Reshaping an antibody Fv against a restriction endonuclease domain-containing protein

Target sequence: MAGMRWARLQEDVDCKLRRGAWYRVTHVAGLEAIVDVNRRPLAVPSYVIEIVSTPPHTWTVVPQRHGGARLAAELGPRYGVCPSCRHRARLEERARAMTCTRCKGRFDIAWDEDYLGDG

Starting Fv, VH and VL: VH: EVQLVQSGAEVKKPGESLKISCKGSGYFSTFFALGWVRQMPGKGLEWMGIIYPFFNEIRYSPSFQGQVTISADKSITTAYLQWSSLKASDTAMYYCARRSVDNHLVYEYWGQGTLVTVSS VL: DIVMTQTPLSSPVTLGQPASISCRSSQSRPKRRSSERYSWLQQRPGQPPRLLIYKGINLASGVPDRFSGSGAGTDFTLKISRVEAEDVGVYYCMQRRVNLYTFGGGTKVEIK

Computed backbone of the complex, before any changes:
Amino acid sequence: MAGMRWARLQEDVDCKLRRGAWYRVTHVAGLEAIVDVNRRPLAVPSYVIEIVSTPPHTWTVVPQRHGGARLAAELGPRYGVCPSCRHRARLEERARAMTCTRCKGRFDIAWDEDYLGDG
Amino acid sequence: EVQLVQSGAEVKKPGESLKISCKGSGYFSTFFALGWVRQMPGKGLEWMGIIYPFFNEIRYSPSFQGQVTISADKSITTAYLQWSSLKASDTAMYYCARRSVDNHLVYEYWGQGTLVTVSS
Amino acid sequence: DIVMTQTPLSSPVTLGQPASISCRSSQSRPKRRSSERYSWLQQRPGQPPRLLIYKGINLASGVPDRFSGSGAGTDFTLKISRVEAEDVGVYYCMQRRVNLYTFGGGTKVEIK
């Protein structure tokens, strides 16, 4: 059987995937992938997602962009997305790792990844 | 087999409008992102922007924002590059390019180029 | 804004000898998996660009194995182990960022 796979948005396009969040991949067929979004299938072009075969285990650091002023006020100029439950959280400055208040998992923070960032 | 066929060479005067095209063949153009690249005579490649037809979204290089319009017609698998008012400095070869079918995010297929000459 | 600097600007090479082309990104710090964002293009005289290397090290389809890519961080190299007449042209590195691409200035390879 094919192993489990996870997908995260890698293009900054307006779609139904939360920036920084990991979703289970249910099927990949050439140009198209099916991801599980809250137990509902979502078809996306394959190029918008990066796929991994190892369970994600780091907070994604997401920069505030495009009209995110209220989220920036609540979470700062960058925020974390839990690799397990997709919860958005304020990043602990200078922390190597952080515990998710929603799922209670503890994960390292991917500070040097430059996810969807300008460098 | 994927082919990108661009419209023919253009000779224009400053101030005229122009719309050049890039028509894709093969299957599924709406799931592909297409880019436009300028090459001024004797110069290097300059990335102009990308269109995501599936999402109806466009991103421009800061150098080209407001200078050109990128668009697509999904029903005939064609992307366009358009100027409302050409300048002599728009004289260049223009390439369209399509990203690969997998998620490597690279421009794998290239059109033959459209030479645009703008002179008084 | 990111600038991609290629060196040398011109590389005259004797047939059968190696050529080496460098590309450096102006990013202020190295990023994890940086090689995944780099590719190399070849443009032969009078032709459109052609993909040579993607994700820093992978040969594109139909590209001979005398071409190789390497590098890490902000510094990347394209090598041609034995230059042939058909390798004459201009070589460009390209860096992908989110939704954006930047070309290097190009390196002309020619036979001396």

The target was a restriction endonuclease domain-containing protein from unclassified Gemmatimonadota, possibly a single domain of it. Numbering runs sequentially along each chain, with antibody residues marked VH or VL. Every structure and binding outcome here was computed, and nothing was measured.

The site combined a largely hydrophobic patch (target Val13, Cys15, Leu31, Pro45, Tyr47 and Val48) with two acidic stretches, the loop from Glu11 to Asp14 and the tail from Asp112 to Gly119. VH covered the patch, mostly with aromatic side chains, VL met the tail, mostly with basic ones, and both chains reached the loop.

Grafting VH Tyr27→Trp/VL Arg32→Glu/VL Val98→His onto the starting design loosened its predicted grip. The tryptophan lay against target Leu31 as the tyrosine had. VL Glu32 kept the main-chain hydrogen bond to target Asp112 but lost the packing, plausibly because the two acids repelled each other. VL His98 left target Asp12 and Leu116 for Asp118, and its neighbour VL Asn99 also let go of Asp12. None of the swaps was kept.

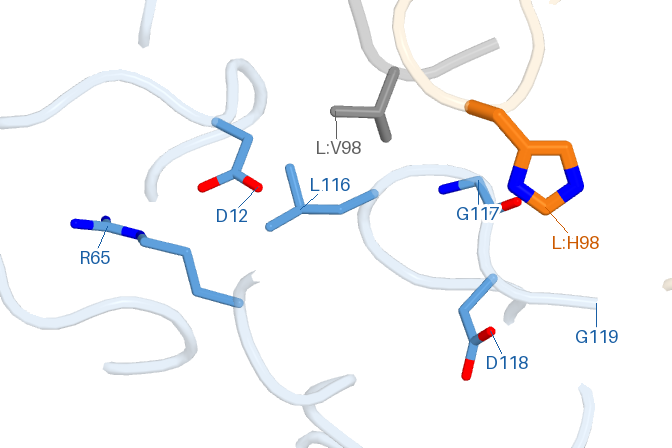
VL Val98→His, with the old side chain in gray, the new one in orange and target residues, including Asp12, Leu116 and Asp118, in blue. The close-ups each come from a single predicted structure, whose polar contacts are dashed; the discussion ignores those that don't recur across predictions.

The effect of VH Phe55→Ile/VH Asn103→Thr/VL Arg96→Ser, again judged against the start, was a large reduction in predicted binding. VH Phe55 had nestled among target Val13, Cys15, Pro45 and Val48, VH Asn103 had hydrogen-bonded to the Ile49 backbone, and VL Arg96 had only grazed Gln10 and Glu11. The new design could not be placed reliably on the target, so the loss of the well-packed ring is only a reasonable suspect.

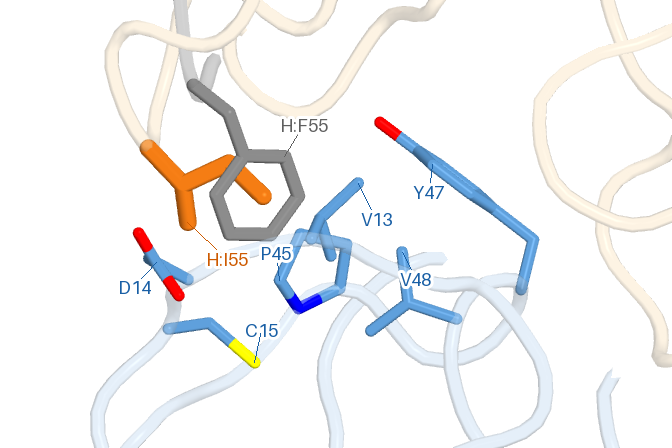
VH Phe55→Ile with target Val13, Cys15, Pro45 and Val48.

Owing to VL Arg37→Ser/VL Arg96→Tyr, the modelled complex weakened. The serine gave up a salt bridge and a backbone hydrogen bond to target Asp114. VL Arg97 took over the bridge and the tyrosine hydrogen-bonded to target Glu11, but VH Leu105 came off Tyr47 and VL Val98 off Asp12. The new polar contacts apparently did not cover these losses.

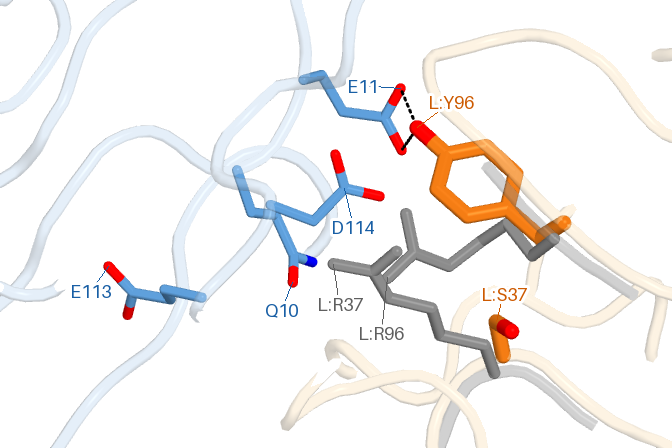
VL Arg37→Ser/VL Arg96→Tyr with target Gln10, Glu11, Glu113 and Asp114.

With VH Tyr27→Arg/VH Phe54→Val in place, the target was predicted to be engaged about as well as by the starting design. The rings' contacts with target Leu31 and Pro45 disappeared, while VH Asn103 gained a hydrogen bond to Gln10 and VL Arg97 a salt bridge to Asp118. Either the rings contributed little or the gains offset them. The start remained the best design so far.

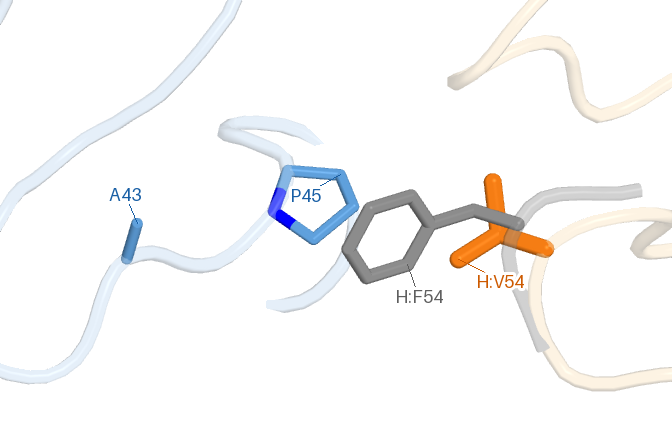
VH Phe54→Val with target Ala43 and Pro45.

Introduced into the binder, VH Leu105→Gly/VL Asn99→Ser gave a computed affinity that was severely compromised. The leucine had rested against target Gln10, Glu11 and Tyr47, spanning loop and patch, and glycine had no side chain to do so. The asparagine had packed against target Asp12 and hydrogen-bonded to its backbone, whereas the shorter serine scarcely reached it. Both chains thus lost a hold on the same loop, which may explain the size of the drop.

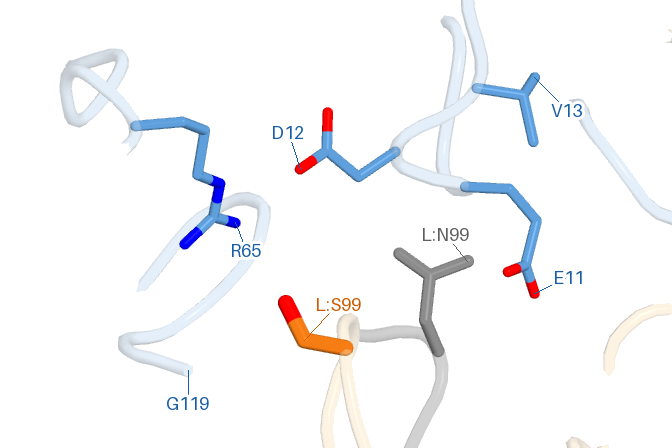
VL Asn99→Ser with target Glu11, Asp12 and Val13.

Here is what VL Val98→Asp did on its own: it lowered predicted affinity. Valine had packed against target Asp12 and Leu116, while aspartate merely brushed Leu116 and Gly117. A carboxylate probably sits poorly between two acidic stretches, and a new hydrogen bond from VL Arg96 to the target Gln10 backbone did not rescue it.

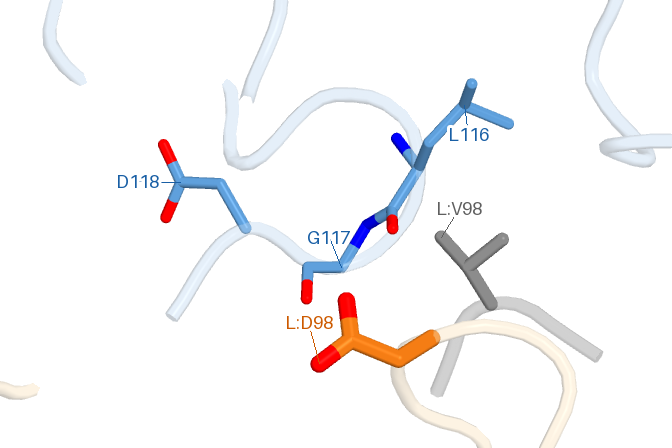
VL Val98→Asp with target Leu116, Gly117 and Asp118, the old binder superimposed on the new pose.

Grafting VL Arg96→Gly/VL Arg97→Lys onto the starting design greatly loosened its predicted grip. Neither arginine had done more than graze the target, so their own contacts do not explain this. Nearby, however, VL Asn99 lost target Asp12 and VH Leu105 lost Tyr47. Glycine may have made CDR-L3 too flexible to position its neighbours, though the swaps were not separated.

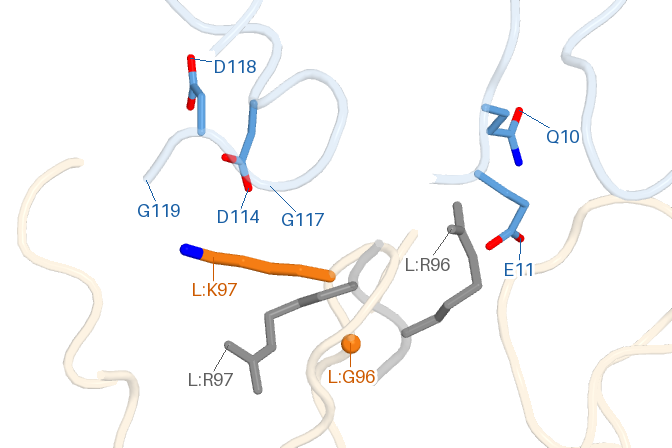
VL Arg96→Gly/VL Arg97→Lys with target Gln10, Glu11, Asp114 and Asp118.

The effect of VL Val98→Ser on predicted binding, relative to the start, was an improvement. Serine kept the contact with target Leu116 and dropped the one with Asp12. VL Gln27 now hydrogen-bonded to target Asp114, VL Arg97 formed a salt bridge with that same acid, and VH Phe31 reached Tyr47, although VH Phe54 left Pro45. A small, neutral, polar side chain may have let CDR-L3 settle against the tail without the charge penalty of aspartate. This became the best design so far.

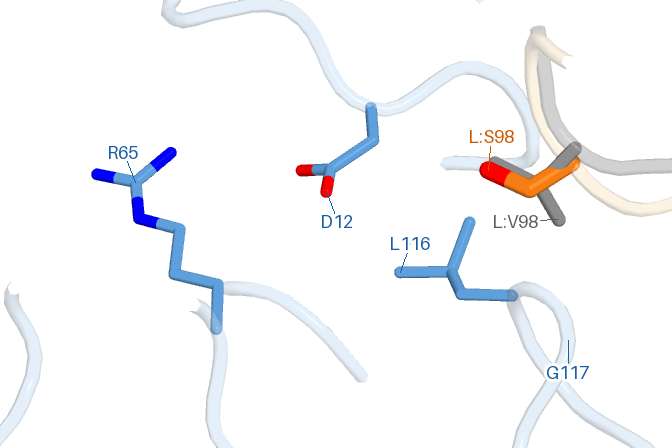
VL Val98→Ser with target Asp12, Arg65, Leu116 and Gly117.

Owing to VH Phe55→Tyr/VH Val101→Gly/VL Ser98→Asp, made on that new background, the modelled complex weakened sharply. The tyrosine touched target Val13, Asp14 and Cys15 but no longer Pro45 or Val48, as though its hydroxyl did not suit the hydrophobic patch. The glycine largely lost target Leu31. VL Asp98 found a salt bridge to target Arg65, but also sat close to the like-charged Asp12. The swaps were discarded.

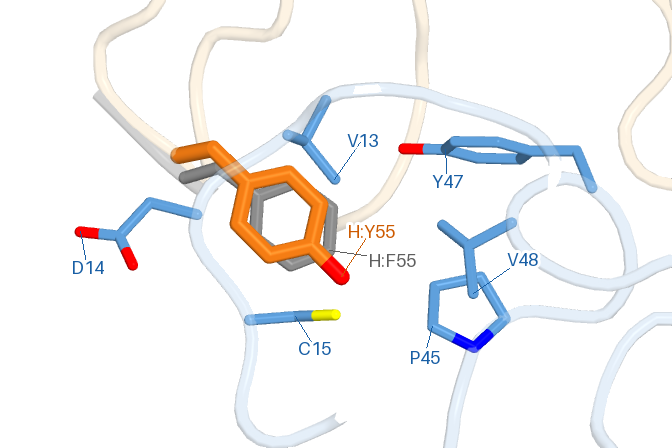
VH Phe55→Tyr with target Val13, Asp14, Cys15, Pro45 and Val48.

With VH Tyr52→Thr/VH Arg59→His/VL Arg32→Tyr in place, predicted engagement was far worse than for the best design so far. VH Tyr52 had hydrogen-bonded to target Glu11 and packed against Glu11, Val13 and Tyr47, and threonine was too short to replace it. The histidine lost the arginine's bond to the target Asp12 backbone. VL Tyr32 retained the main-chain bond to target Asp112 but not the salt bridge. Any of these losses could have mattered.

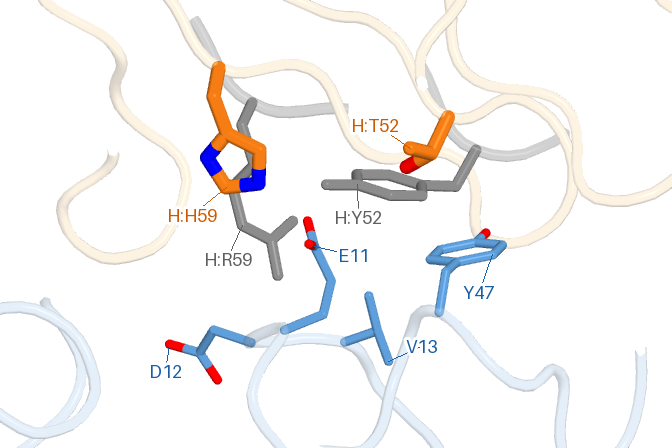
VH Tyr52→Thr/VH Arg59→His with target Glu11, Asp12, Val13 and Tyr47.

Introduced into the best design so far, VL Arg32→His/VL Arg97→Lys/VL Asn99→Arg gave a much poorer expected affinity. The histidine still contacted target Asp112, but without a salt bridge, and the lysine lost both the bridge to Asp114 and the hydrogen bond to Gly117. VL Arg99 paired with target Asp12, at the price of the asparagine's hydrogen bonds and an approach to the positive Arg65. Positive charge alone seemed insufficient here without the appropriate geometry.

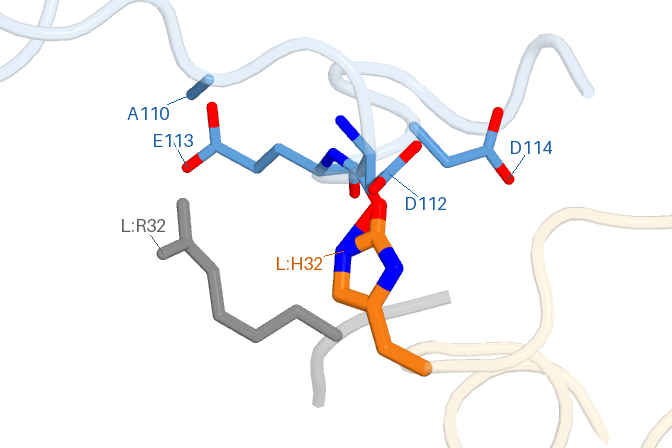
VL Arg32→His with target Asp112, Glu113 and Asp114.

What VH Phe31→Leu/VH Phe32→Tyr did to this binder was raise its predicted affinity. The leucine kept target Glu32 and Pro45 and exchanged Tyr47 for target Leu31. The tyrosine also leaned on target Leu31, where its predecessor had made no consistent contact. VH Phe54 returned to Pro45, and VL Arg96 formed a salt bridge with Glu11. Fuller coverage of the patch is a plausible reason, and both swaps were carried forward with VL Ser98.

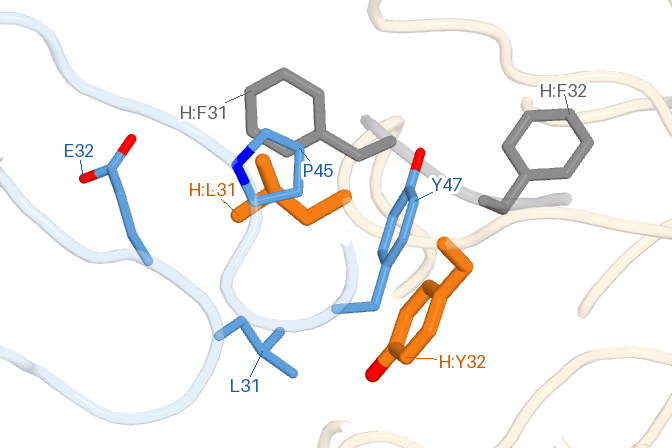
VH Phe31→Leu/VH Phe32→Tyr with target Leu31, Glu32, Pro45 and Tyr47.

Grafting VH Phe28→Ser/VL Asn99→Ser onto that design loosened its computed grip. VH position 28 had no lasting target contact before or after, while VL Ser99 again failed to hold the target Asp12 backbone. That points to the asparagine, although the phenylalanine may have supported its own loop. Neither swap was kept.

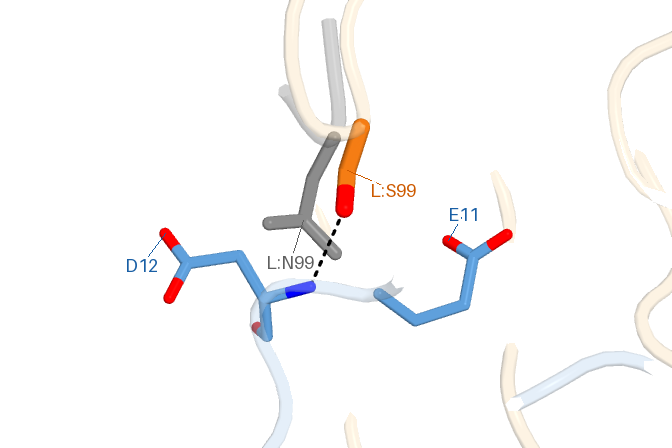
VL Asn99→Ser with target Glu11 and Asp12.

The effect of VH Glu57→Gln/VH Val101→Gly/VL Leu100→Arg, judged against the best design so far, was an improvement in predicted binding. Glutamine preserved the hydrogen bond to the target Asp14 backbone while removing a negative charge beside that acid, and VH Arg59 now formed a salt bridge with it. The glycine gave up packing on target Leu31, and VL Arg100 made no stable target contact. Relief of repulsion is the most evident explanation, but it was not isolated, and all three swaps were kept.

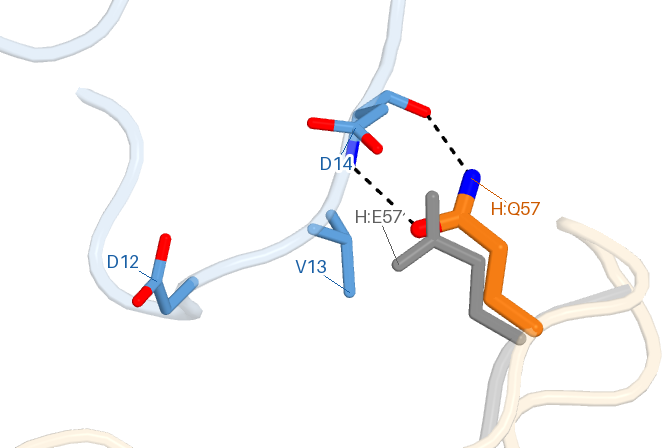
VH Glu57→Gln with target Asp12, Val13 and Asp14.

That design was the best overall, with a confidently modelled interface and far better predicted binding than the start. It carried VH Phe31→Leu/VH Phe32→Tyr/VH Glu57→Gln/VH Val101→Gly/VL Val98→Ser/VL Leu100→Arg.

Final Fv: VH: EVQLVQSGAEVKKPGESLKISCKGSGYFSTLYALGWVRQMPGKGLEWMGIIYPFFNQIRYSPSFQGQVTISADKSITTAYLQWSSLKASDTAMYYCARRSGDNHLVYEYWGQGTLVTVSS VL: DIVMTQTPLSSPVTLGQPASISCRSSQSRPKRRSSERYSWLQQRPGQPPRLLIYKGINLASGVPDRFSGSGAGTDFTLKISRVEAEDVGVYYCMQRRSNRYTFGGGTKVEIK

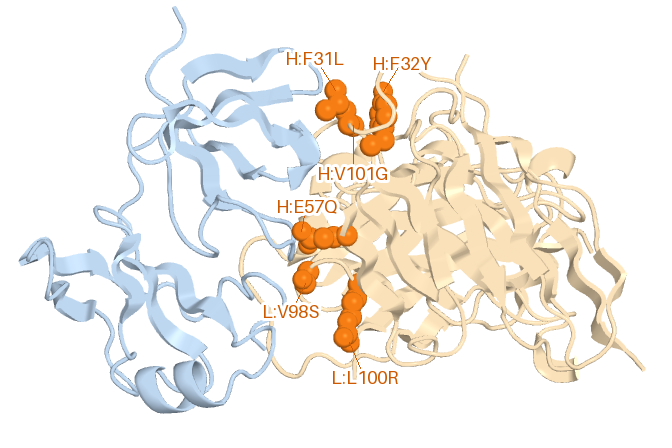
The final complex, with the target in pale blue, the binder in pale orange and side chains that differ from the start as orange spheres.

Most swaps came in groups, so the preferences at individual positions are largely inferred. Over the hydrophobic patch, the predictions favored phenylalanine at VH 55, leucine and tyrosine together at VH 31 and 32, and bulky side chains, VH Tyr52 and VH Leu105, linking target Tyr47 to the acidic loop. Along that loop they favored hydrogen bonds to the target backbone from VH Gln57, VH Arg59 and VL Asn99, beside the untested salt bridge from VH Arg99 to Glu11. At the acidic tail they favored arginines at VL 32, 37 and 97, and a small neutral serine at VL 98.

VH positions 27, 54 and 101 appeared more forgiving. The predictions argued against placing acids near the target's own, shortening the side chains that reach the loop, and replacing the arginines at VL 96 and 97, even when they seemed hardly to touch the target.